Reading a binder interface, one mutant at a time

A binding site that mixes oily aromatic side chains with charged ones sets a two-sided problem. The oily parts favor partners that shield them from water, while the charged parts lose out if they are buried without an opposite charge or a hydrogen bond. A strand at the site adds a third demand, because its backbone also needs polar partners. The target here, a TIGR03435 family protein from Granulicella, possibly shown as a single domain, presents all three. The binder is a small protein of 87 residues. Each mutant is compared with the template, meaning the best design so far. Both the structures and the verdicts on whether a mutation helps, hurts or leaves binding alone come from computation, not from experiment.

Target sequence: MLADRFGLKFHKETKEGPIYALTIDPAGLKMKANTTPQDFNIPVNGPPEHVVGTRVPMNYLCWWLGQVLQNDERPVVNMAGLDGNYDFTVAFTPVLPPGVSADNLSENFRDLPSIFTALREQMGLKLQPQKGPVEYYVIDHVERPSAN
Starting design: QRIRPFPFKPDGGSDGEVKEELAELFDEDDEELVEIVYEAIRLISKELGSEVYFSASRSLSEDDDSIVVMSFASEKSSNVRVVIRLN

Co-folded model of the target and the binder:
Amino acid sequence: MLADRFGLKFHKETKEGPIYALTIDPAGLKMKANTTPQDFNIPVNGPPEHVVGTRVPMNYLCWWLGQVLQNDERPVVNMAGLDGNYDFTVAFTPVLPPGVSADNLSENFRDLPSIFTALREQMGLKLQPQKGPVEYYVIDHVERPSAN
Amino acid sequence: QRIRPFPFKPDGGSDGEVKEELAELFDEDDEELVEIVYEAIRLISKELGSEVYFSASRSLSEDDDSIVVMSFASEKSSNVRVVIRLN
């Protein structure tokens, strides 16, 4: 069914804003390209101390890093010049939600690097804070259903 | 608060999961808002492609309005954001 219950209309805009640019670290990429065809799957799995990426599309990696960083105001944008899918493993200390103390971290995480360091040292990638293009959906119209 | 990311297929298949997580985000007090946000997610996902990944989070604005930020990605699409002010 393609019908829209609420009369939703939207369009896409691109505005310059704060981003994390994902680039290849100067020391070089440490992920291995994986070109094996496979059915759709959740490509990144596991806890922060042992994350396994299998045939990970770069746009998925950027989206996943956005979730790891928990910074809704600064999306991760693929600027690595990499197409295709990659294998990796990574271990890092999770970013804590606001109001959660580092004292509550499991001992499994206390000696792990930050995600920024882990990206460089374990994956050969770098996050660069800068300005860049951000795509937005703007809601043009919505109709609320009548209260019966 | 945050909704845990999961794959979303534009043709349904995960409707109940998404709505349950949205209801938790909104404390289940505004069923109409959950349905509106869900429909927005569904339509944007169809525009972006066949299989998409999204997340949503809720925070308070300077005026205590709830703000929902959604981000979308697919194999073909860049990281795309939607910001909805809930009032």

On the target, the site includes a short helix around F6, the loop residues F40 and P57, a helix carrying Y60 and W63, and the strand from V134 to I139. The model cannot place the starting design here with confidence, so the first contacts are unknown.

Q: The first mutant is Y53K/V82I. Position 53 lies on the binder's strand 2 and position 82 on strand 4. Y53K swaps an aromatic ring for a positive charge, and V82I slightly enlarges an oily side chain. What happens?
A: The mutant is predicted to bind about as well as the template, which stays as it is. The pose is still uncertain, so no contact can explain the tie.

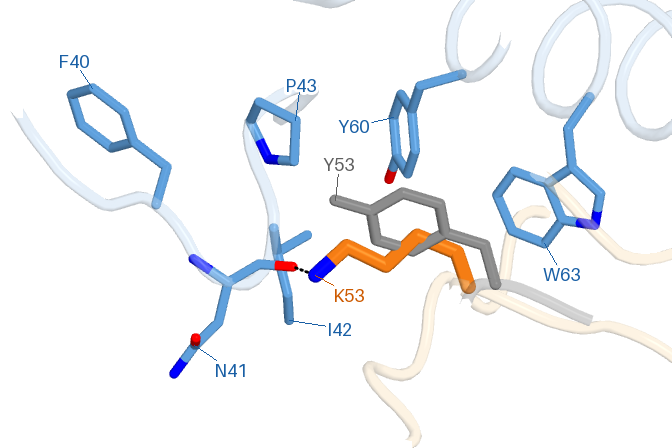
Close-up of Y53K near target residues F40, Y60 and W63, with the old side chain gray, the new one orange and the target's residues blue. Dashes in these pictures mark polar contacts in a single prediction; the text counts only contacts that most of the models share.

Q: Next comes R2K/F54L. R2K, in the loop at the start of the chain, keeps a positive charge, and F54L, on strand 2, trades a ring for a smaller oily group. Neither old residue has a known contact. Does either change matter?
A: The model ranks this mutant level with the template, so neither mutation is kept. Again there is no reliable interface to read.

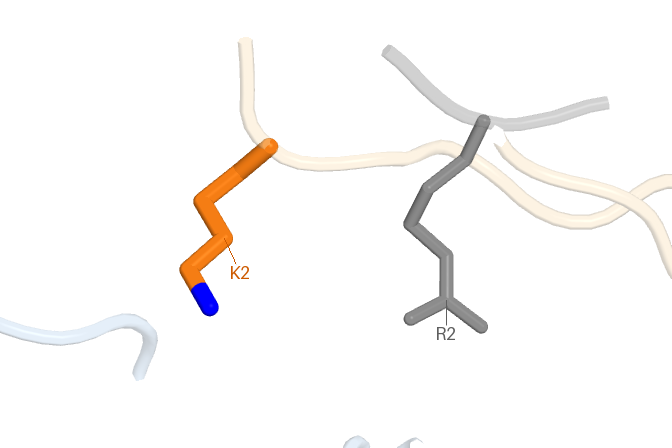
Close-up of R2K, with the old binder laid onto the new pose and no target residue close enough to be drawn.

Q: F54E/E75R puts a negative charge on strand 2 in place of a ring, and reverses a charge in the loop after strand 3. The old contacts are still unknown. Better, worse or neither?
A: Neither: predicted binding is essentially unchanged, and the template stands. With no trusted pose, the result says little about either position.

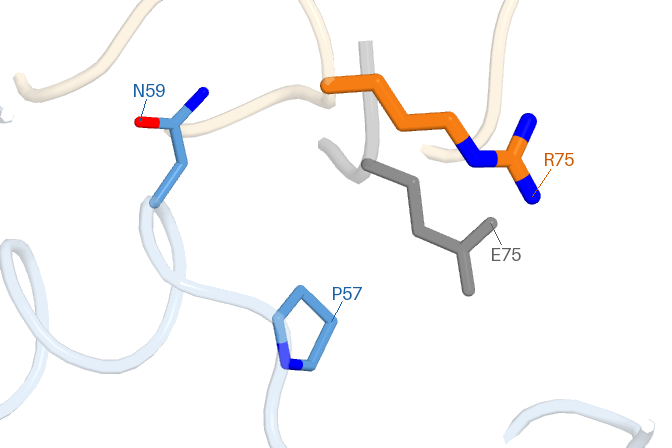
Close-up of E75R near target residues P57 and N59.

Q: K46I/E47L replaces two neighboring charged residues on helix 2 with oily ones. Where the old pair sits against the target is not known. Does a greasier helix help?
A: By the model, the mutant is no more and no less likely to bind. The template is kept, and the contacts remain unreadable.

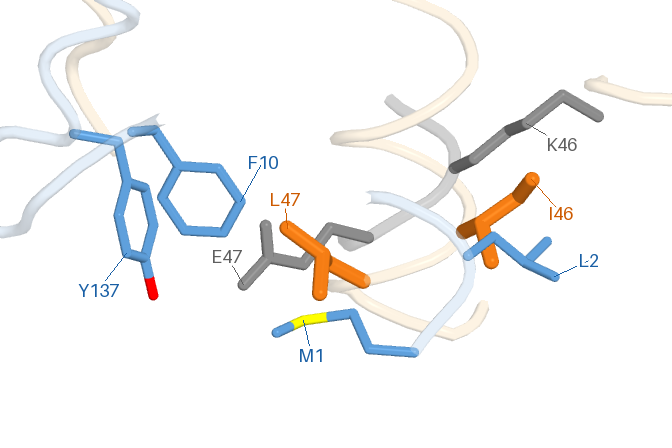
Close-up of E47L and K46I near target residues M1, L2, F10 and Y137.

Q: P5N/R81V changes strand 1 and strand 4. P5N brings in a polar side chain, while R81V swaps a long charged one for a compact oily one. The old contacts are unknown. How does the mutant fare?
A: It ranks higher, and both mutations enter the template. V81 now packs against the target's P75 and Y136, and its backbone pairs with E135 and Y137. N5 has no steady contact. The strand pairing probably helps, though the two mutations were not tested apart.

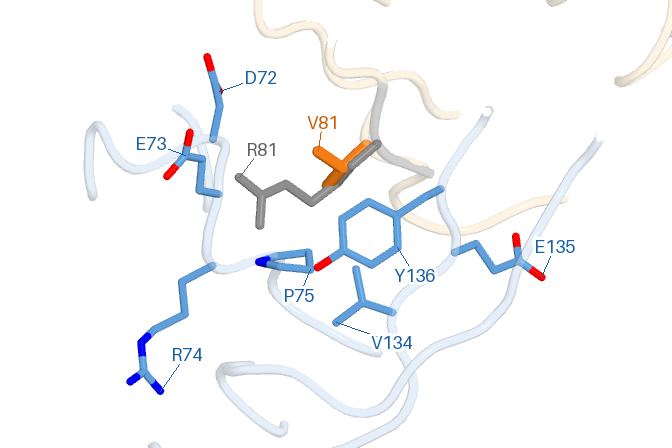
Close-up of R81V near target residues P75, E135 and Y136.

Q: L43K/M70D/V83I spans helix 2, strand 3 and strand 4. In the template, L43 packs against the target's L8 and F10, M70 has no steady contact, and V83 only grazes Y137. What do two new charges and a larger oily side chain do?
A: The mutant is predicted to bind far worse, so the template is unchanged. The confident pose is gone as well, which leaves no way to tell which mutation is at fault.

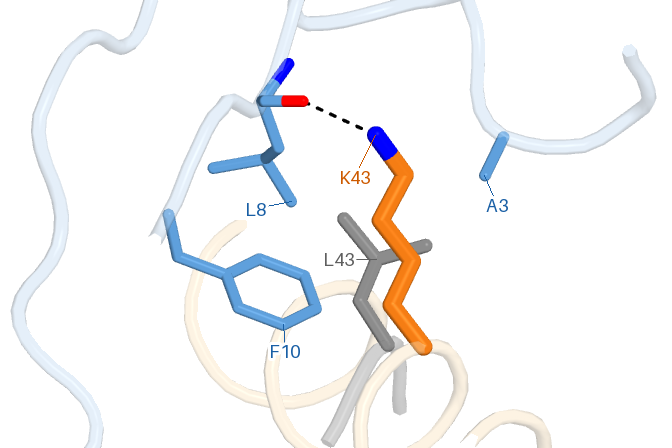
Close-up of L43K near target residues A3, L8 and F10.

Q: N5F/V52M/K76Y places bulkier or more oily side chains on strand 1, strand 2 and a loop. N5 and V52 have no steady contact beforehand, and K76 only brushes the target's N59. Does the extra bulk find a home?
A: The mutant ranks lower, and none of the three is kept. Its pose is not confident, so the contacts cannot show why.

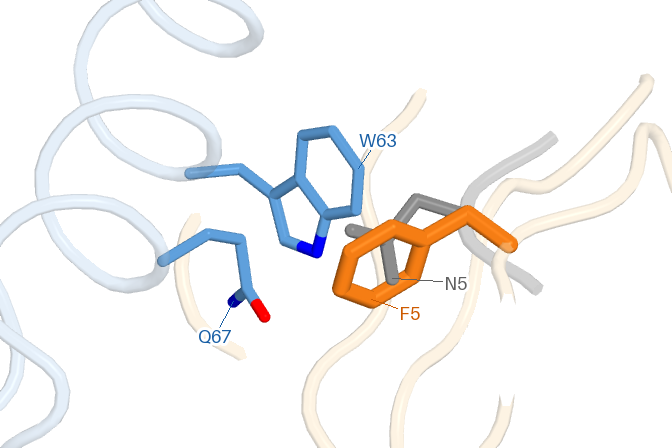
Close-up of N5F near target residues W63 and Q67.

Q: R2N/V69K moves a positive charge from the first loop to strand 3. R2 hydrogen-bonds to the target's Q67 and forms a salt bridge with D72, while V69 packs against D72 and E73. Is the exchange worthwhile?
A: The mutant comes out even with the template, which is retained. N2 makes no steady contact, but K69 forms its own salt bridge with D72. One charge pair replacing another may explain the tie.

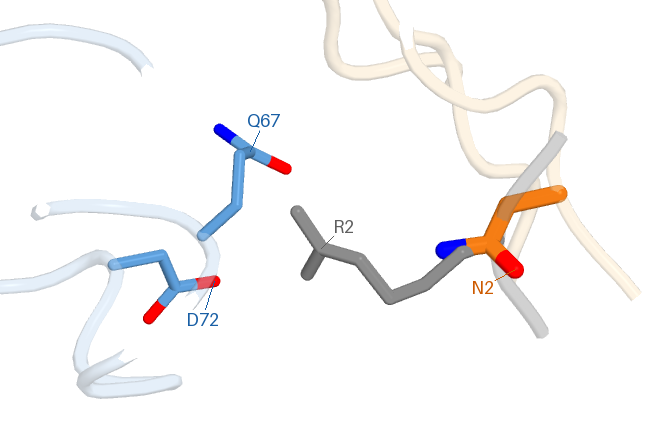
Close-up of R2N near target residues Q67 and D72.

Q: Y53F/V81R/V83I removes a hydroxyl on strand 2, restores arginine at 81 and enlarges 83. Y53 packs against F40, Y60 and W63 and hydrogen-bonds to the backbone of N41. V81 packs on P75 and Y136 and pairs with E135 and Y137, and V83 barely meets Y137. What follows?
A: The mutant is predicted to bind better, and all three mutations are carried forward. F53 keeps its aromatic neighbors but loses the bond to N41. R81 keeps the pairing, also reaches V134, and its side chain hydrogen-bonds to the backbone of D72. I83 packs on Y136. The longer side chains at 81 and 83 probably help by covering more of the target.

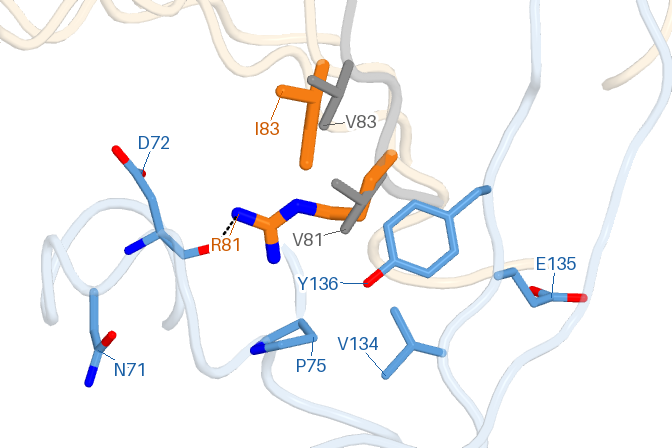
Close-up of V81R and V83I near target residues D72, P75, V134 and Y136.

Q: L33E/I36M alters helix 2. L33 lightly touches the target's R144, and I36 packs against F6, V142 and R144. Can a new charge and a more flexible side chain do better?
A: No, the mutant is less likely to bind, by the model, and the template holds. E33 does gain a salt bridge with R144, but M36 keeps only F6 and V142, and contacts from E47, V69 and V80 disappear. Those losses may outweigh the new charge pair.

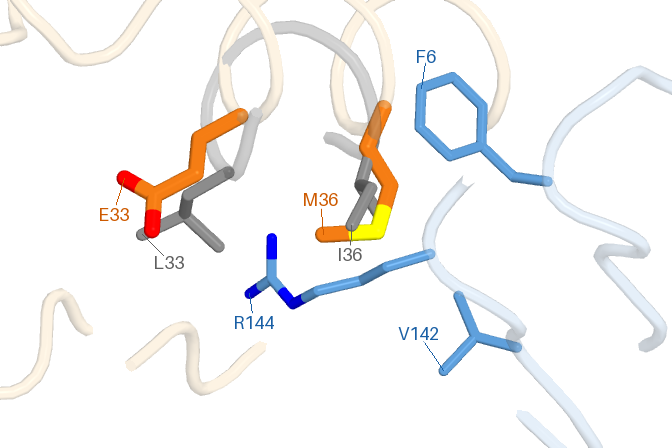
Close-up of I36M and L33E near target residues F6, V142 and R144.

Q: M70D/V82L puts an acid on strand 3 and a larger oily residue on strand 4. M70 has no steady contact, while V82 packs against the target's Y137. What is the verdict?
A: The model predicts stronger binding, and both mutations join the template. The pose shifts: the backbone of D70 hydrogen-bonds to W63, L82 packs on both Y137 and I139, and F72 gains F40 and P57. Leucine's extra oily surface likely suits Y137 and I139, but the shift prevents any clean division of credit.

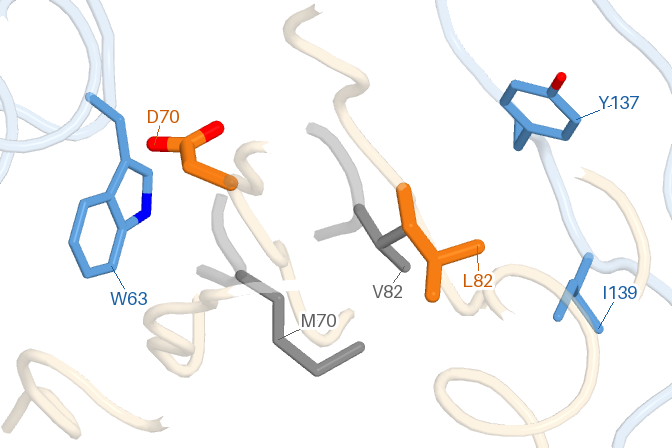
Close-up of V82L and M70D near target residues W63, Y137 and I139.

Q: E31I/F53L/R85A touches helix 2, strand 2 and strand 4. E31 has no steady contact. F53 packs against F40, I42, Y60 and W63. R85 pairs with the backbone of I139 and forms a salt bridge with D140. What does trimming two of these contact residues do?
A: Predicted binding falls sharply, and the template stays put. L53 keeps I42, Y60 and W63 but loses F40, and A85 holds nothing steadily. Loss of the ring at 53 and the charge at 85 are both plausible causes, with neither isolated.

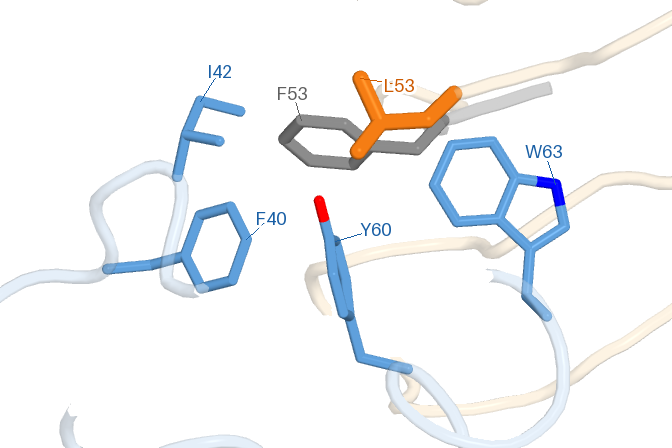
Close-up of F53L near target residues F40, I42, Y60 and W63.

Q: R2L/F72L replaces a charged loop residue and a ring on strand 3 with leucine. R2 packs on the target's Q70 and forms a salt bridge with D72, while F72 packs against F40, P57, N59, Y60 and W63. Is leucine an adequate stand-in?
A: The mutant ranks far lower, so neither mutation is accepted. The pose moves, L2 has no steady contact, and L72 only grazes W63. Leucine cannot replace arginine's charge or phenylalanine's ring, and either loss could contribute.

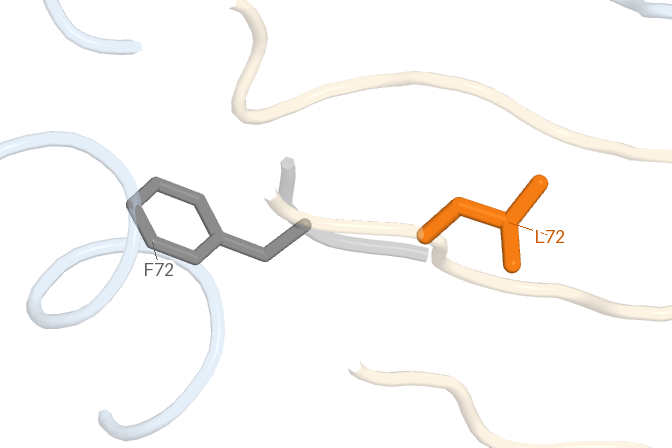
Close-up of F72L, with the old binder laid onto the new pose and no target residue close enough to be drawn.

Q: S78A/R85W makes one small cut and one large swap. S78, in a loop, lightly touches the target's N59. R85, on strand 4, pairs with the backbone of I139 and forms a salt bridge with D140. Can a broad aromatic ring serve at 85?
A: The model expects much weaker binding, and the template remains. A78 touches N59 as lightly as before, whereas W85 barely reaches V138 and I139 and loses both the pairing and the salt bridge. Suspicion falls on R85W, since tryptophan has no charge to offer D140, though it was not tested alone.

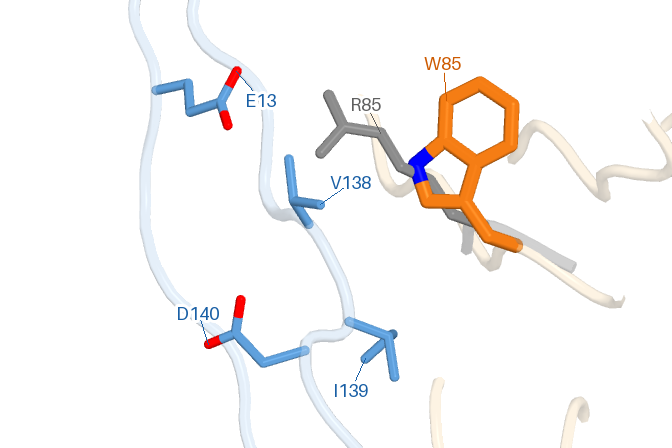
Close-up of R85W near target residues V138, I139 and D140.

Q: E35K/F72Y reverses a charge on helix 2 and adds a hydroxyl to the ring on strand 3. E35 forms a salt bridge with the target's R5 and packs on F6. F72 sits against F40, P57, N59, Y60 and W63. Do these changes register?
A: Hardly: the mutant is predicted to bind about equally well, and the template is not replaced. K35 loses its steady contacts, but Y72 keeps all of its predecessor's. The retained ring may be what preserves the fit at 72.

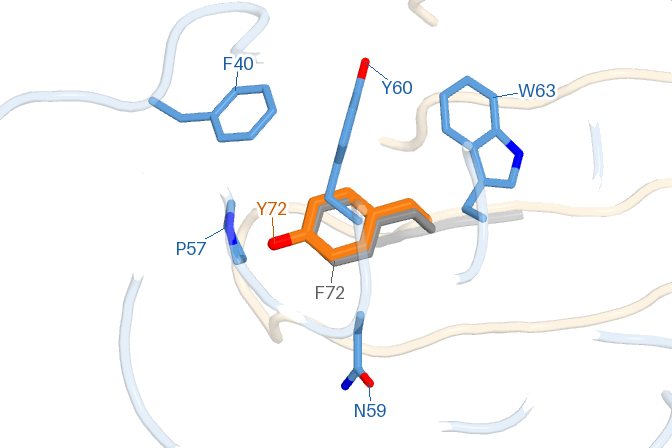
Close-up of F72Y near target residues F40, P57, N59, Y60 and W63.

Q: I3R/V80P changes the first loop and the loop leading into strand 4. I3 barely meets the target's Q67, and V80 packs against Y137. What do a charge and a rigid proline bring?
A: The mutant is more likely to bind, by the model, and both mutations are adopted. P80 packs on E135 as well as Y137, while R3 has no steady contact yet. S55 gains W63, but I83 loses its backbone bonds to Y137 and I139. These mixed changes do not fully explain the gain.

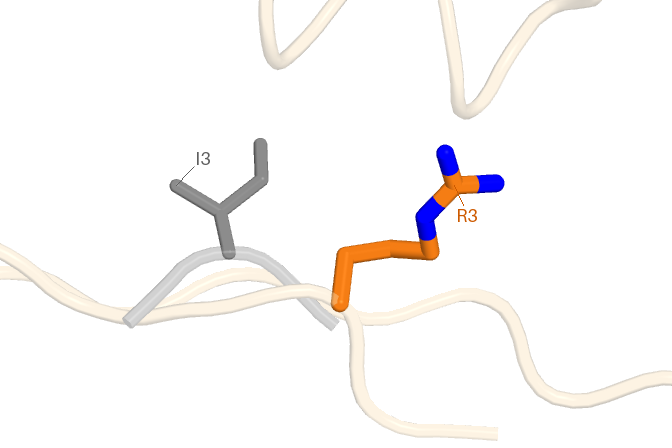
Close-up of I3R, with the old binder laid onto the new pose and no target residue close enough to be drawn.

Q: L43K/F54L/S74P revisits two earlier mutations and adds a proline in the loop after strand 3. L43 packs on the target's L8 and F10, F54 brushes W63, and S74 brushes F40. What happens on this template?
A: The mutant ranks higher, and all three mutations are retained. K43 still packs on L8 and F10, and its side chain now hydrogen-bonds to the backbone of L8. P74 packs on F40, and L54 is as light a touch as before. Lysine probably suits 43 here because its long chain can lie against oily neighbors while its charged end finds a polar partner.

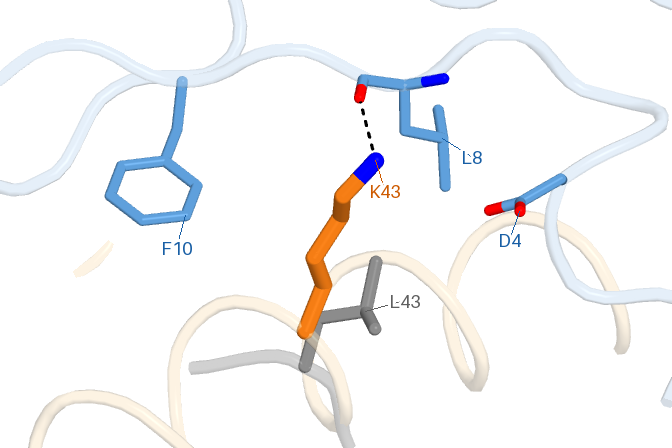
Close-up of L43K near target residues D4, L8 and F10.

Q: E35V/L82A makes helix 2 oilier and shrinks a strand 4 side chain. E35 packs on the target's F6, and L82 lightly touches Y137. Is either change tolerated?
A: Together they are predicted to weaken binding, and the template is kept. V35 still packs on F6 and A82 still touches Y137 lightly, while E32 loses P145. The contacts offer no clear reason.

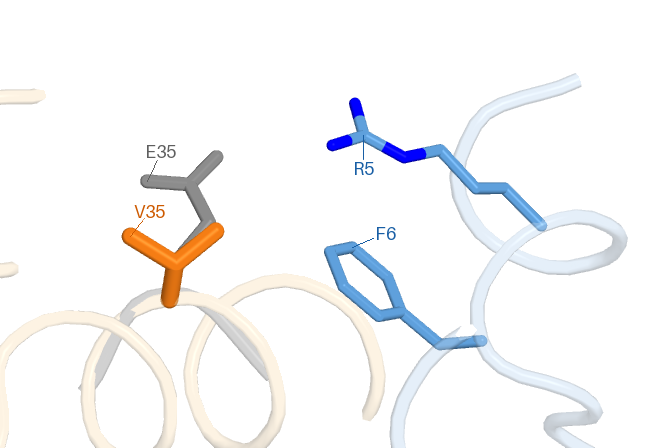
Close-up of E35V near target residues R5 and F6.

Q: R81P/I84E changes two strand 4 positions. R81 hydrogen-bonds through its side chain to the backbone of D72, packs on P75 and Y136, and pairs with E135 and Y137. I84 lightly touches I139 and V142. Can the strand absorb both?
A: The mutant is predicted to bind far worse and is set aside. No confident pose remains. Proline lacks the backbone N-H that strand pairing uses, and glutamate brings charge beside oily residues, so either could be responsible.

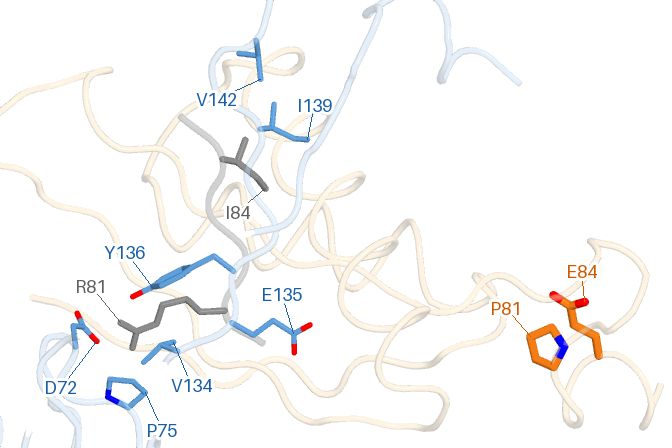
Close-up of R81P and I84E, with the variant laid onto the earlier design's pose, near target residues E135, Y136, I139 and V142.

The best design overall is therefore the L43K/F54L/S74P mutant with everything it inherited. It is predicted to bind far better than the starting design, with a confident interface.

Final design: QRRRNFPFKPDGGSDGEVKEELAELFDEDDEELVEIVYEAIRKISKELGSEVFLSASRSLSEDDDSIVVDSFAPEKSSNPRLIIRLN

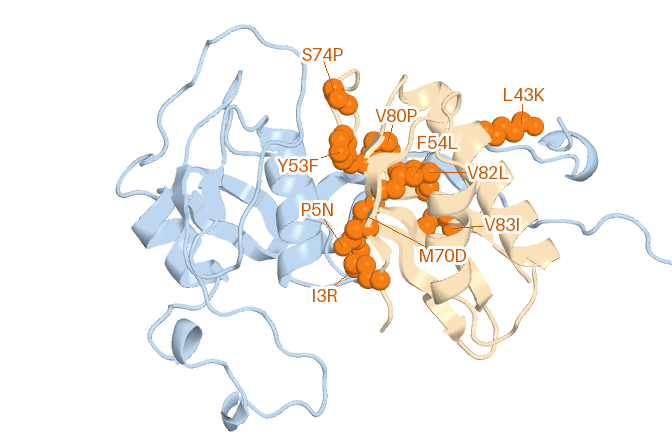
The whole final complex, with the target pale blue, the binder pale orange and the side chains that differ from the start as orange spheres.

What does this target want from a binder? The predictions favor aromatic rings at 53 and 72, set against the target's F40, Y60 and W63. Phenylalanine serves at both and tyrosine is tolerated at 72, while leucine at either appears only in mutants that fall sharply.

Strand 4 should keep its backbone pairing with the target's E135, Y137 and I139. Valine and arginine both maintain it at 81, but proline there is a poor bet. Arginine looks valuable at 85, near D140, since the mutants carrying alanine or tryptophan both do far worse. Isoleucine at 83 packs on Y136 and V138.

Helix 2 needs oily side chains at 36, 44 and 48, facing F6, F10, Y137 and I139, with acids at 30 and 32 to meet R144. An added acid at 33 also reaches R144, yet its mutant ranks lower, so a new salt bridge does not guarantee a gain. Around D72, a positive charge is a sensible choice, and R3 supplies it in the final design.

Context matters too. K43, D70 and I83 fail together early on, then each appears in a later mutant that ranks higher. Because most mutations were tested in groups, these lessons are best treated as leanings: keep the rings, the strand pairing and the matched charges, and avoid trimming them away.